An arginine in a loop of the target, a Roadblock/LAMTOR2 domain-containing protein from a Euryarchaeota archaeon, marks the polar end of a site that continues along a helical face of small and hydrophobic residues. The binder is a 91-residue miniprotein that lays two helices against this site.

Target: MPASTPTPIDLASLVQPNDPLEAIVLFTRTGRLLAAWTRNDVPLEVLTVMAATLIGSIETMSTALGVESPREIALLVDSRRVLGLKLNPNVAILVVASARTSDVALRSVTERIVRRLPPLSSARTGTGSDQLRAP

Starting binder: HKDMKIDFKKAIKSLSKWAEEAFEEFEDKELAFLVAGFHANFAFALLYEISGKQKDELFKARKEYFKKLEKMAKKHGVNLEEFIDFLKEYQ

Predicted complex (target, then binder):
């Protein structure tokens, strides 16, 4: 953890008791975990790397096809609904819920959480404080 | 868009950039190699499903890319023999 990180991200404070969520991971493009919340114990580092790999692989395929990479990925896998969003060039979020959760409900909850996130740095360079200024 | 042809030079460029970022970001360079390898394997799996007549080109691109990834890993001090031995434990 960098010594100059100005604000830790507390995802738990953004989750409401009735939210139909099982996990949230906020991560860098290559799968470094920035913040997480889970209802139950999960291997967060593995989940995060897999999430970044999924998004990154689709980006490579899109690039190879000469098309724009999607900003959003939605999956129904086993009994889970998964929504991945690119928030900026270096940061993404992945949200997991039960398959009983509708697409609309999951998107609504995810948008609420994203709106309440602090400003997110997308840079690997520069001064840290300047990167966290508002829009 | 119809009938898009896969540009494997762009695929390799995208994969290489992603791998360089992984090696820069992760202090554990063996983890960086693993992550970049997973990314590339999944990307080539997706490309295989849409490769059509370009399958020979895909396999050549995959071989070319993994040679580059191995060189990058060695440059960062990854001992590939120990990594290979680790994978053999899972048969």

All structures and binding effects here are computed, and none is measured. Each round mutates the parent, the best binder so far, and is judged against it.

## Round 1: D7N

Binder loop residue D7 makes a backbone-to-backbone hydrogen bond with target A64. After D7N, predicted affinity is about the same. N7 keeps the bond, which does not involve the side chain. The starting binder remains the parent.

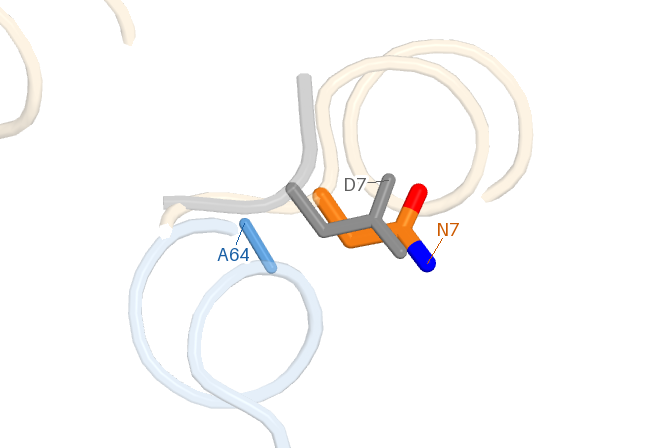
D7N beside target A64, with the old side chain gray, the new one orange and target residues blue. In every panel, a dashed line is a polar contact in that particular model; the text goes by what most predictions agree on, which may be fewer bonds.

## Round 2: A43P

A43, in binder helix 2, packs against target S57 and T60, and its backbone hydrogen-bonds to S57. There is reason to expect that A43P makes binding much weaker. P43 keeps the packing but loses the bond. Proline has no amide hydrogen to donate and probably strains the helix.

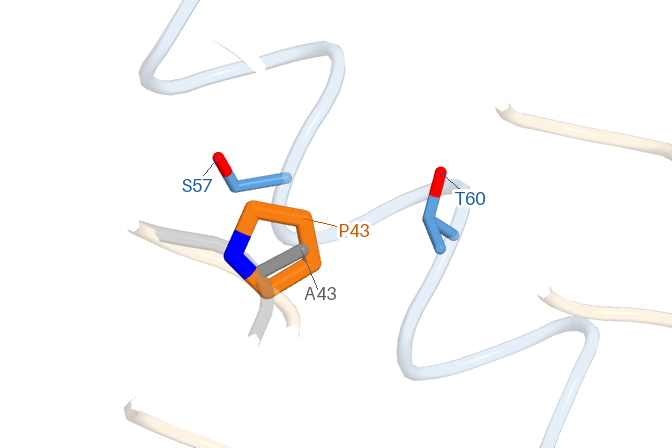
A43P with target S57 and T60.

## Round 3: K10L

K10, in binder helix 1, rests on target T63. The model says K10L leaves the interface essentially intact. Leucine makes the same contact, suggesting that the lysine's charge matters little here. The parent is unchanged.

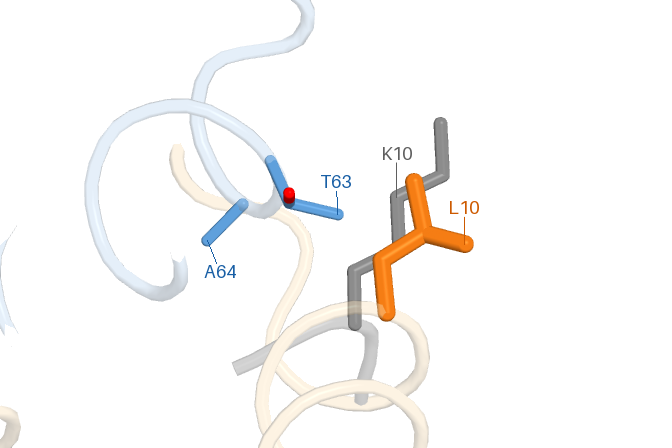
K10L with target T63 and A64.

## Round 4: A43G

This mutation removes the binder methyl group that touches target S57 and T60. The predicted effect of A43G on binding is a reduction. G43 retains the backbone bond to S57 but packs on neither residue. Alanine probably contributes both a snug fit and helix stability.

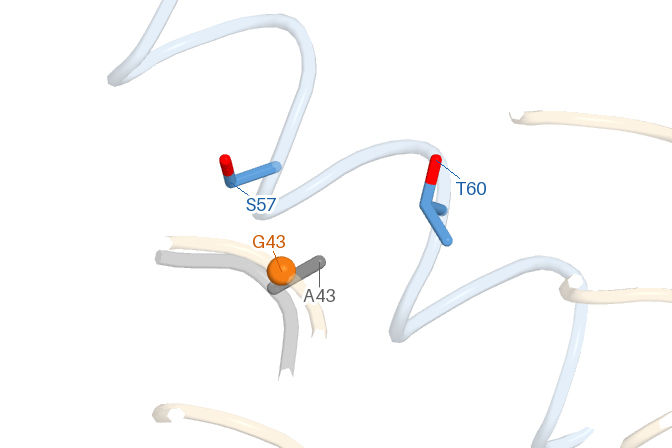
A43G with target S57 and T60.

## Round 5: E25N

Binder E25 hydrogen-bonds to target T28 and T30, packs on T28 and R32, and forms a salt bridge with R32. E25N has a roughly neutral influence on predicted binding and is not adopted. N25 bonds to target T30 and T125, while binder W18 gains contact with target T53. These additions may offset the lost salt bridge.

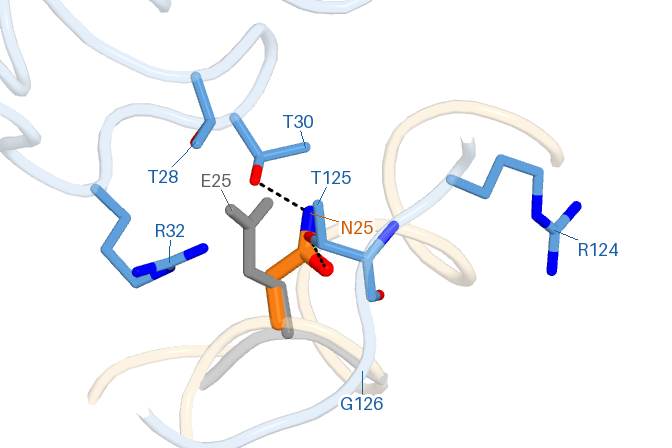
E25N among target T28, T30, R32 and T125.

## Round 6: M4N+E25N+F26M

Binder M4 packs on target L65, E25 engages target T28, T30 and R32, and F26 leans on T30. After M4N+E25N+F26M, predicted affinity is lower. N4 and M26 only graze the old partners, and N25 bonds to the backbone of target R124. Since E25N alone is neutral, lost packing is a plausible cause, though no single mutation can be blamed.

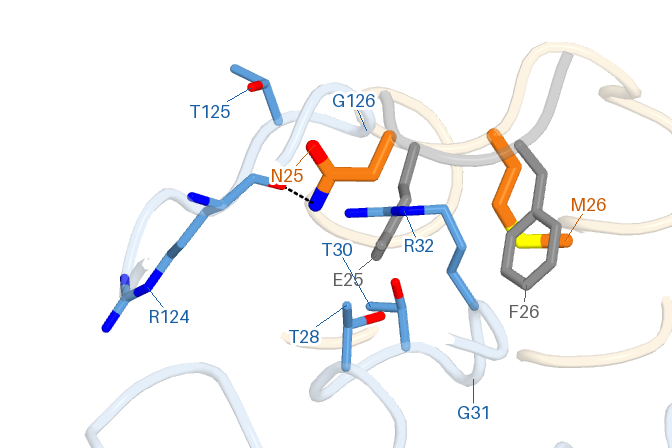
E25N and F26M near target T28, T30, R32 and R124.

## Round 7: D7T+K10L+L46M

Binder D7 and K10 meet target A64 and T63, while L46 nestles against target S57, I58 and M61. D7T+K10L+L46M is expected to make binding much weaker. The complex cannot be modelled reliably, so there are no contacts to interpret. K10L is tolerated alone, which points toward the other mutations or the combination.

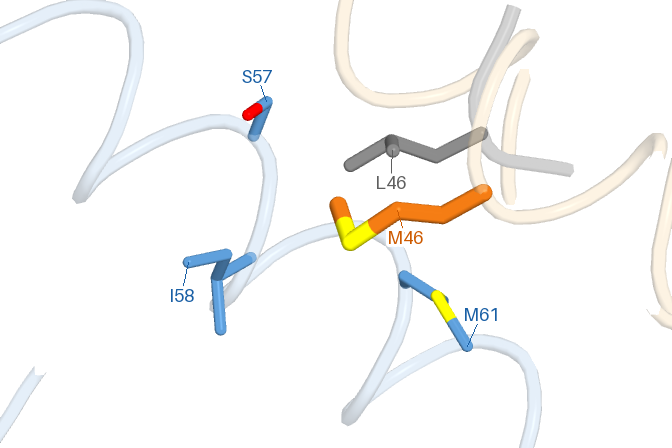
L46M with target S57, I58 and M61.

## Round 8: S14L

Binder S14 hydrogen-bonds to target T60 and packs on T60 and T63. The model says S14L weakens the interface. L14 adds contact with target E59 but cannot make the hydrogen bond. Binder W18 loses its bond to the backbone of target R29, and binder K17 comes close to that like-charged arginine. The extra bulk may displace helix 1.

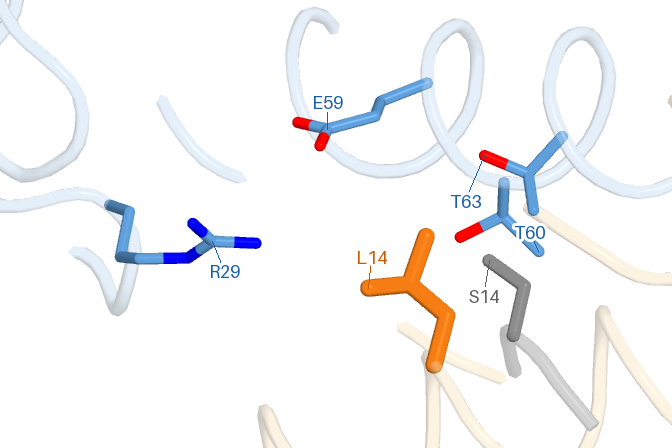
S14L with target R29, E59, T60 and T63.

## Round 9: I6E

Binder loop residue I6 only brushes target A64 and L65. The predicted effect of I6E is a large reduction in binding. E6 finds no stable partner, and the bonds from binder D7 to target A64 and binder S14 to target T60 disappear. A charge in this nonpolar neighborhood may rearrange the loop.

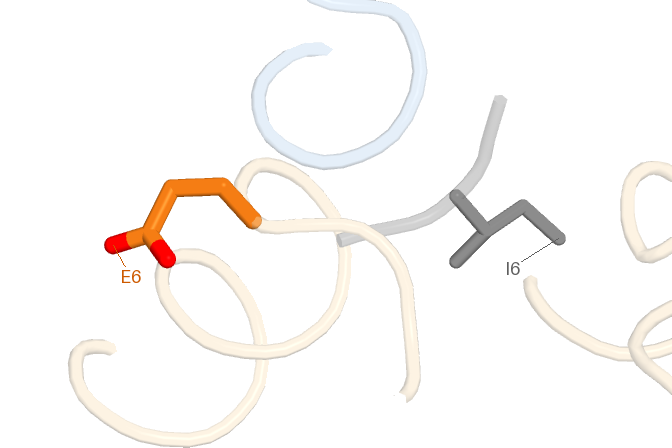
I6E, with the old binder overlaid on the new pose and no target residue close enough to draw.

## Round 10: L15P

L15, within binder helix 1, packs on target T60. L15P strongly disfavors binding in the prediction. P15 still touches T60, but binder D7 loses its bond to target A64 and binder E25 its packing on target R32. Such distant changes fit a helix distorted by proline.

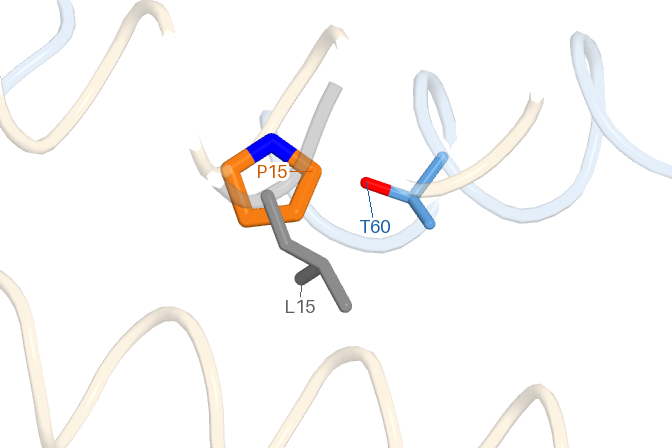
L15P with target T60.

## Round 11: A11V

Binder A11 makes only glancing contact with target T60 and A64. After A11V, predicted affinity is far lower. V11 packs on A64, but binder S14 and A43 both stop packing on T60. The branched side chain seems to act as a wedge where there is little room.

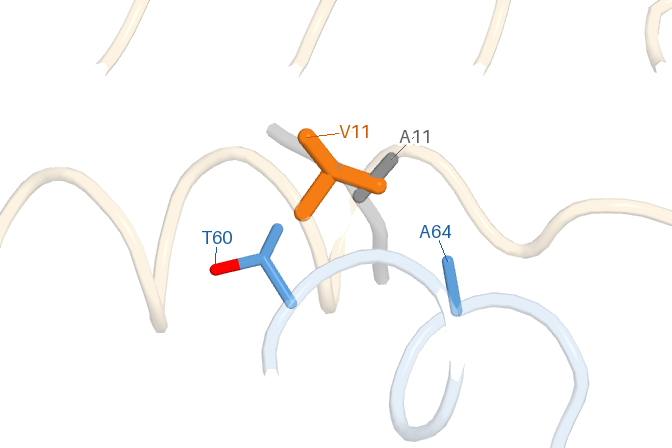
A11V with target T60 and A64.

## Round 12: A22L+E25L+A43G

Binder A22 packs on target T30, E25 bonds to target T28, T30 and R32, and A43 sits against target S57 and T60. There is reason to expect that A22L+E25L+A43G makes binding far weaker. No trustworthy pose emerges. A43G is costly alone, and leucines in a polar patch may add to that cost, but their share is unknown.

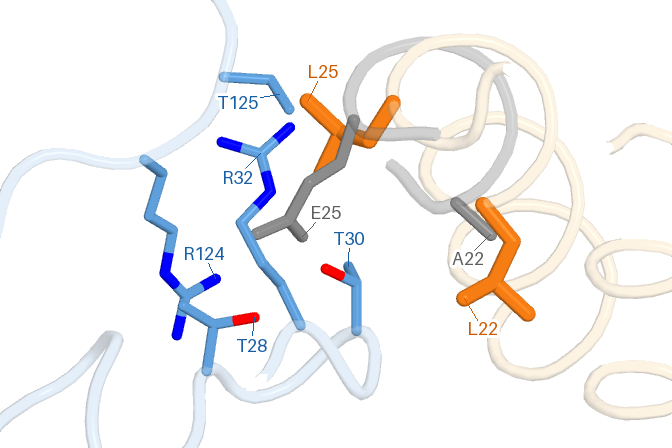
E25L and A22L near target T28, T30 and R32.

## Round 13: I6Y

Binder I6, in faint contact with target A64 and L65, now becomes aromatic. The model says I6Y greatly weakens the interface. Y6 packs on both residues, yet binder S14 loses its packing on target T60 and T63. As with I6E, the change seems to unsettle the nearby helix, here perhaps through bulk.

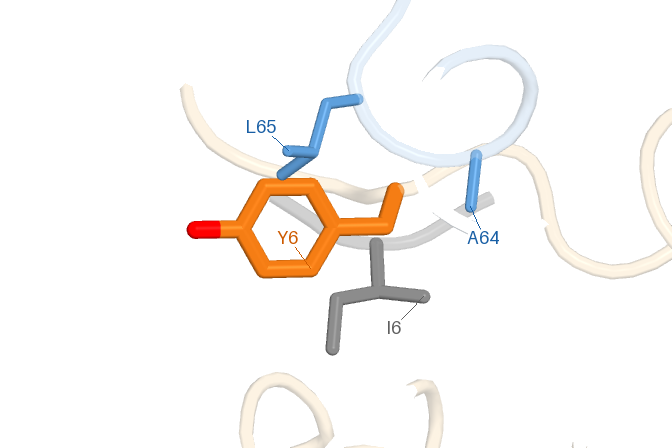
I6Y with target A64 and L65.

## Round 14: L47E

L47, in binder helix 2, packs on target M61. The predicted effect of L47E on binding is a large reduction. E47 still touches M61, so the contacts alone do not explain it. The likely penalty is stripping water from a carboxylate beside a nonpolar partner.

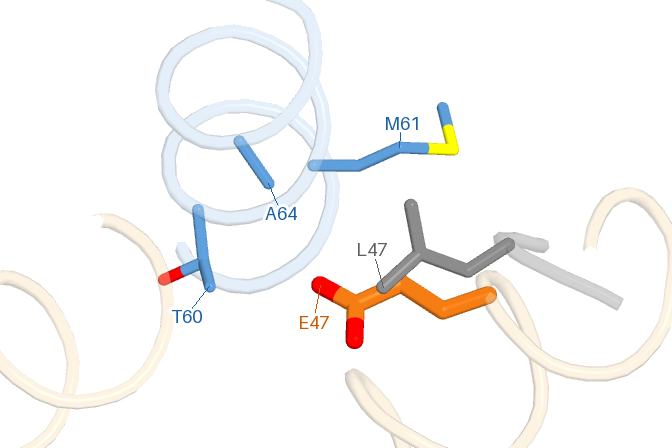
L47E with target T60, M61 and A64.

## Round 15: K5M+A11S+E21D

Binder K5 grazes target A64 and L65, A11 grazes target T60 and A64, and E21 forms salt bridges with target R29 and R124. K5M+A11S+E21D is predicted to strongly disfavor binding. The binder's placement becomes uncertain. A shorter acid might miss the arginines, but the mutations cannot be separated.

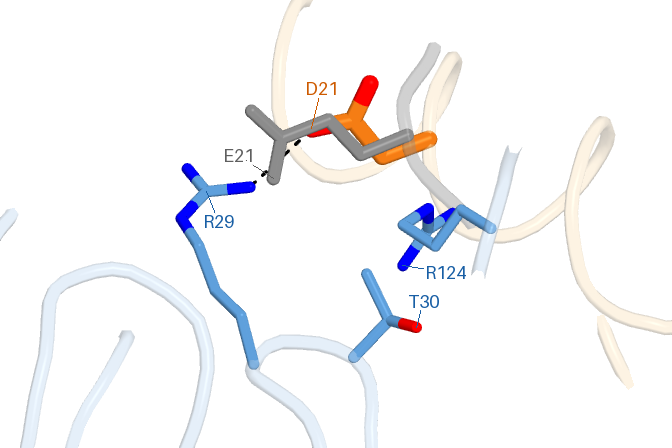
E21D near target R29, T30 and R124.

## Round 16: E24K+F26H+F42L

Binder E24 hardly reaches target R124, F26 packs on target T30, and F42 covers target T53, L54 and S57. After E24K+F26H+F42L, predicted affinity is higher, and this design becomes the parent.

K24 has no lasting target contact, while H26 hydrogen-bonds to the backbone of T30. L42 keeps L54 and S57, and binder W18 picks up T53. Binder H39 loses its backbone bond to S57. The new polar bond or the repacking may help, but credit belongs to the set.

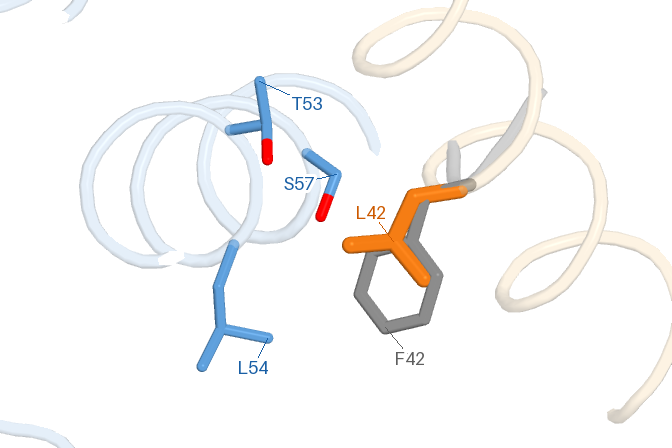
F42L with target T53, L54 and S57.

## Round 17: I6L+F38W+L42A

Binder I6 lies at the fringe of target A64 and L65, F38 packs on target M50 and T53, and L42 on target L54 and S57. I6L+F38W+L42A is expected to make binding neither stronger nor weaker. L6 packs on A64 and L65, W38 shifts to target V49, and A42 only skims S57. Gains and losses may cancel, and the parent stays.

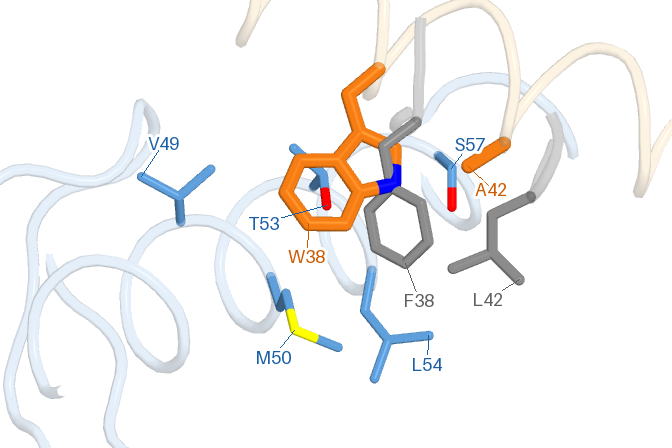
F38W and L42A with target V49, M50, T53, L54 and S57.

## Round 18: E25D

In this parent, binder E25 still bonds to target T28 and T30 and pairs with target R32. The model says E25D strengthens the interface, and it is carried forward. D25 keeps these interactions and adds a backbone hydrogen bond to R32, on which binder H26 now packs. The shorter acid probably draws the helix end closer while keeping the charge that asparagine lacks.

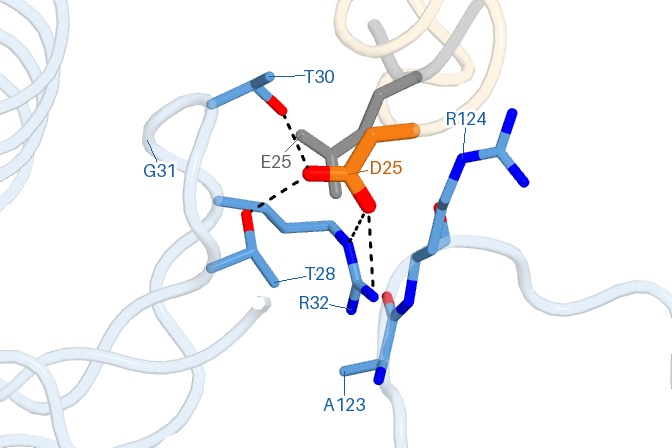
E25D among target T28, T30, G31 and R32.

## Round 19: D7N

Binder D7 retains its backbone bond to target A64 in the current parent. The predicted effect of D7N is again about neutral. N7 preserves that bond, as in round 1, and the parent is kept.

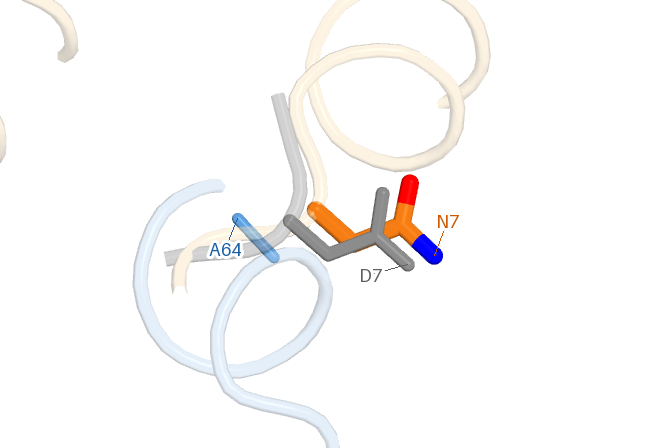
D7N beside target A64.

## The final design

The best design is that of round 18, carrying E24K+E25D+F26H+F42L. It is predicted to bind far better than the start, with a confidently modelled interface.

Final binder: HKDMKIDFKKAIKSLSKWAEEAFKDHEDKELAFLVAGFHANLAFALLYEISGKQKDELFKARKEYFKKLEKMAKKHGVNLEEFIDFLKEYQ

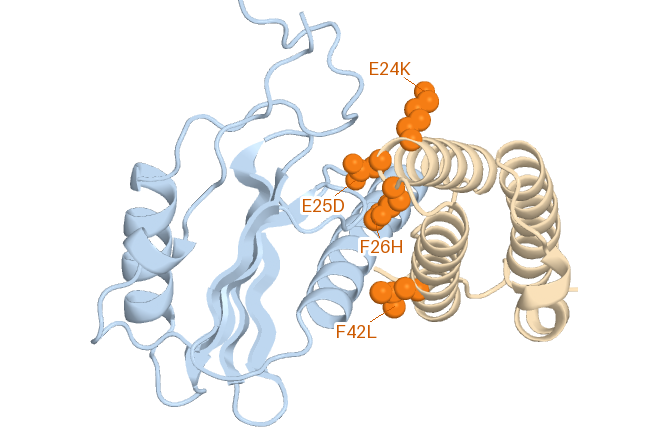
The whole final complex, target pale blue and binder pale orange, with side chains that differ from the start as orange spheres.

## What the target wants

At the polar end, the predictions favor a short acid at binder position 25, facing target T28, T30 and R32. Beside it, H26 bonds to the backbone of target T30 and E21 pairs with target R29, though neither is tested alone.

Around target S57 and T60, they favor small binder residues: alanine at 11 and 43, and a hydrogen-bonding serine at 14. Binder L42, L46, L47 and I50 supply nonpolar cover for target L54, I58, M61 and L65, with binder W18 and H39 meeting target T53. Position 7 tolerates aspartate or asparagine, and position 10 lysine or leucine.

The predictions argue against proline at binder positions 15 and 43, glycine at 43, added bulk at 11 and 14, glutamate at 6 and 47, and tyrosine at 6. A new local contact is a poor trade when it loosens the packing around target T60 and T63.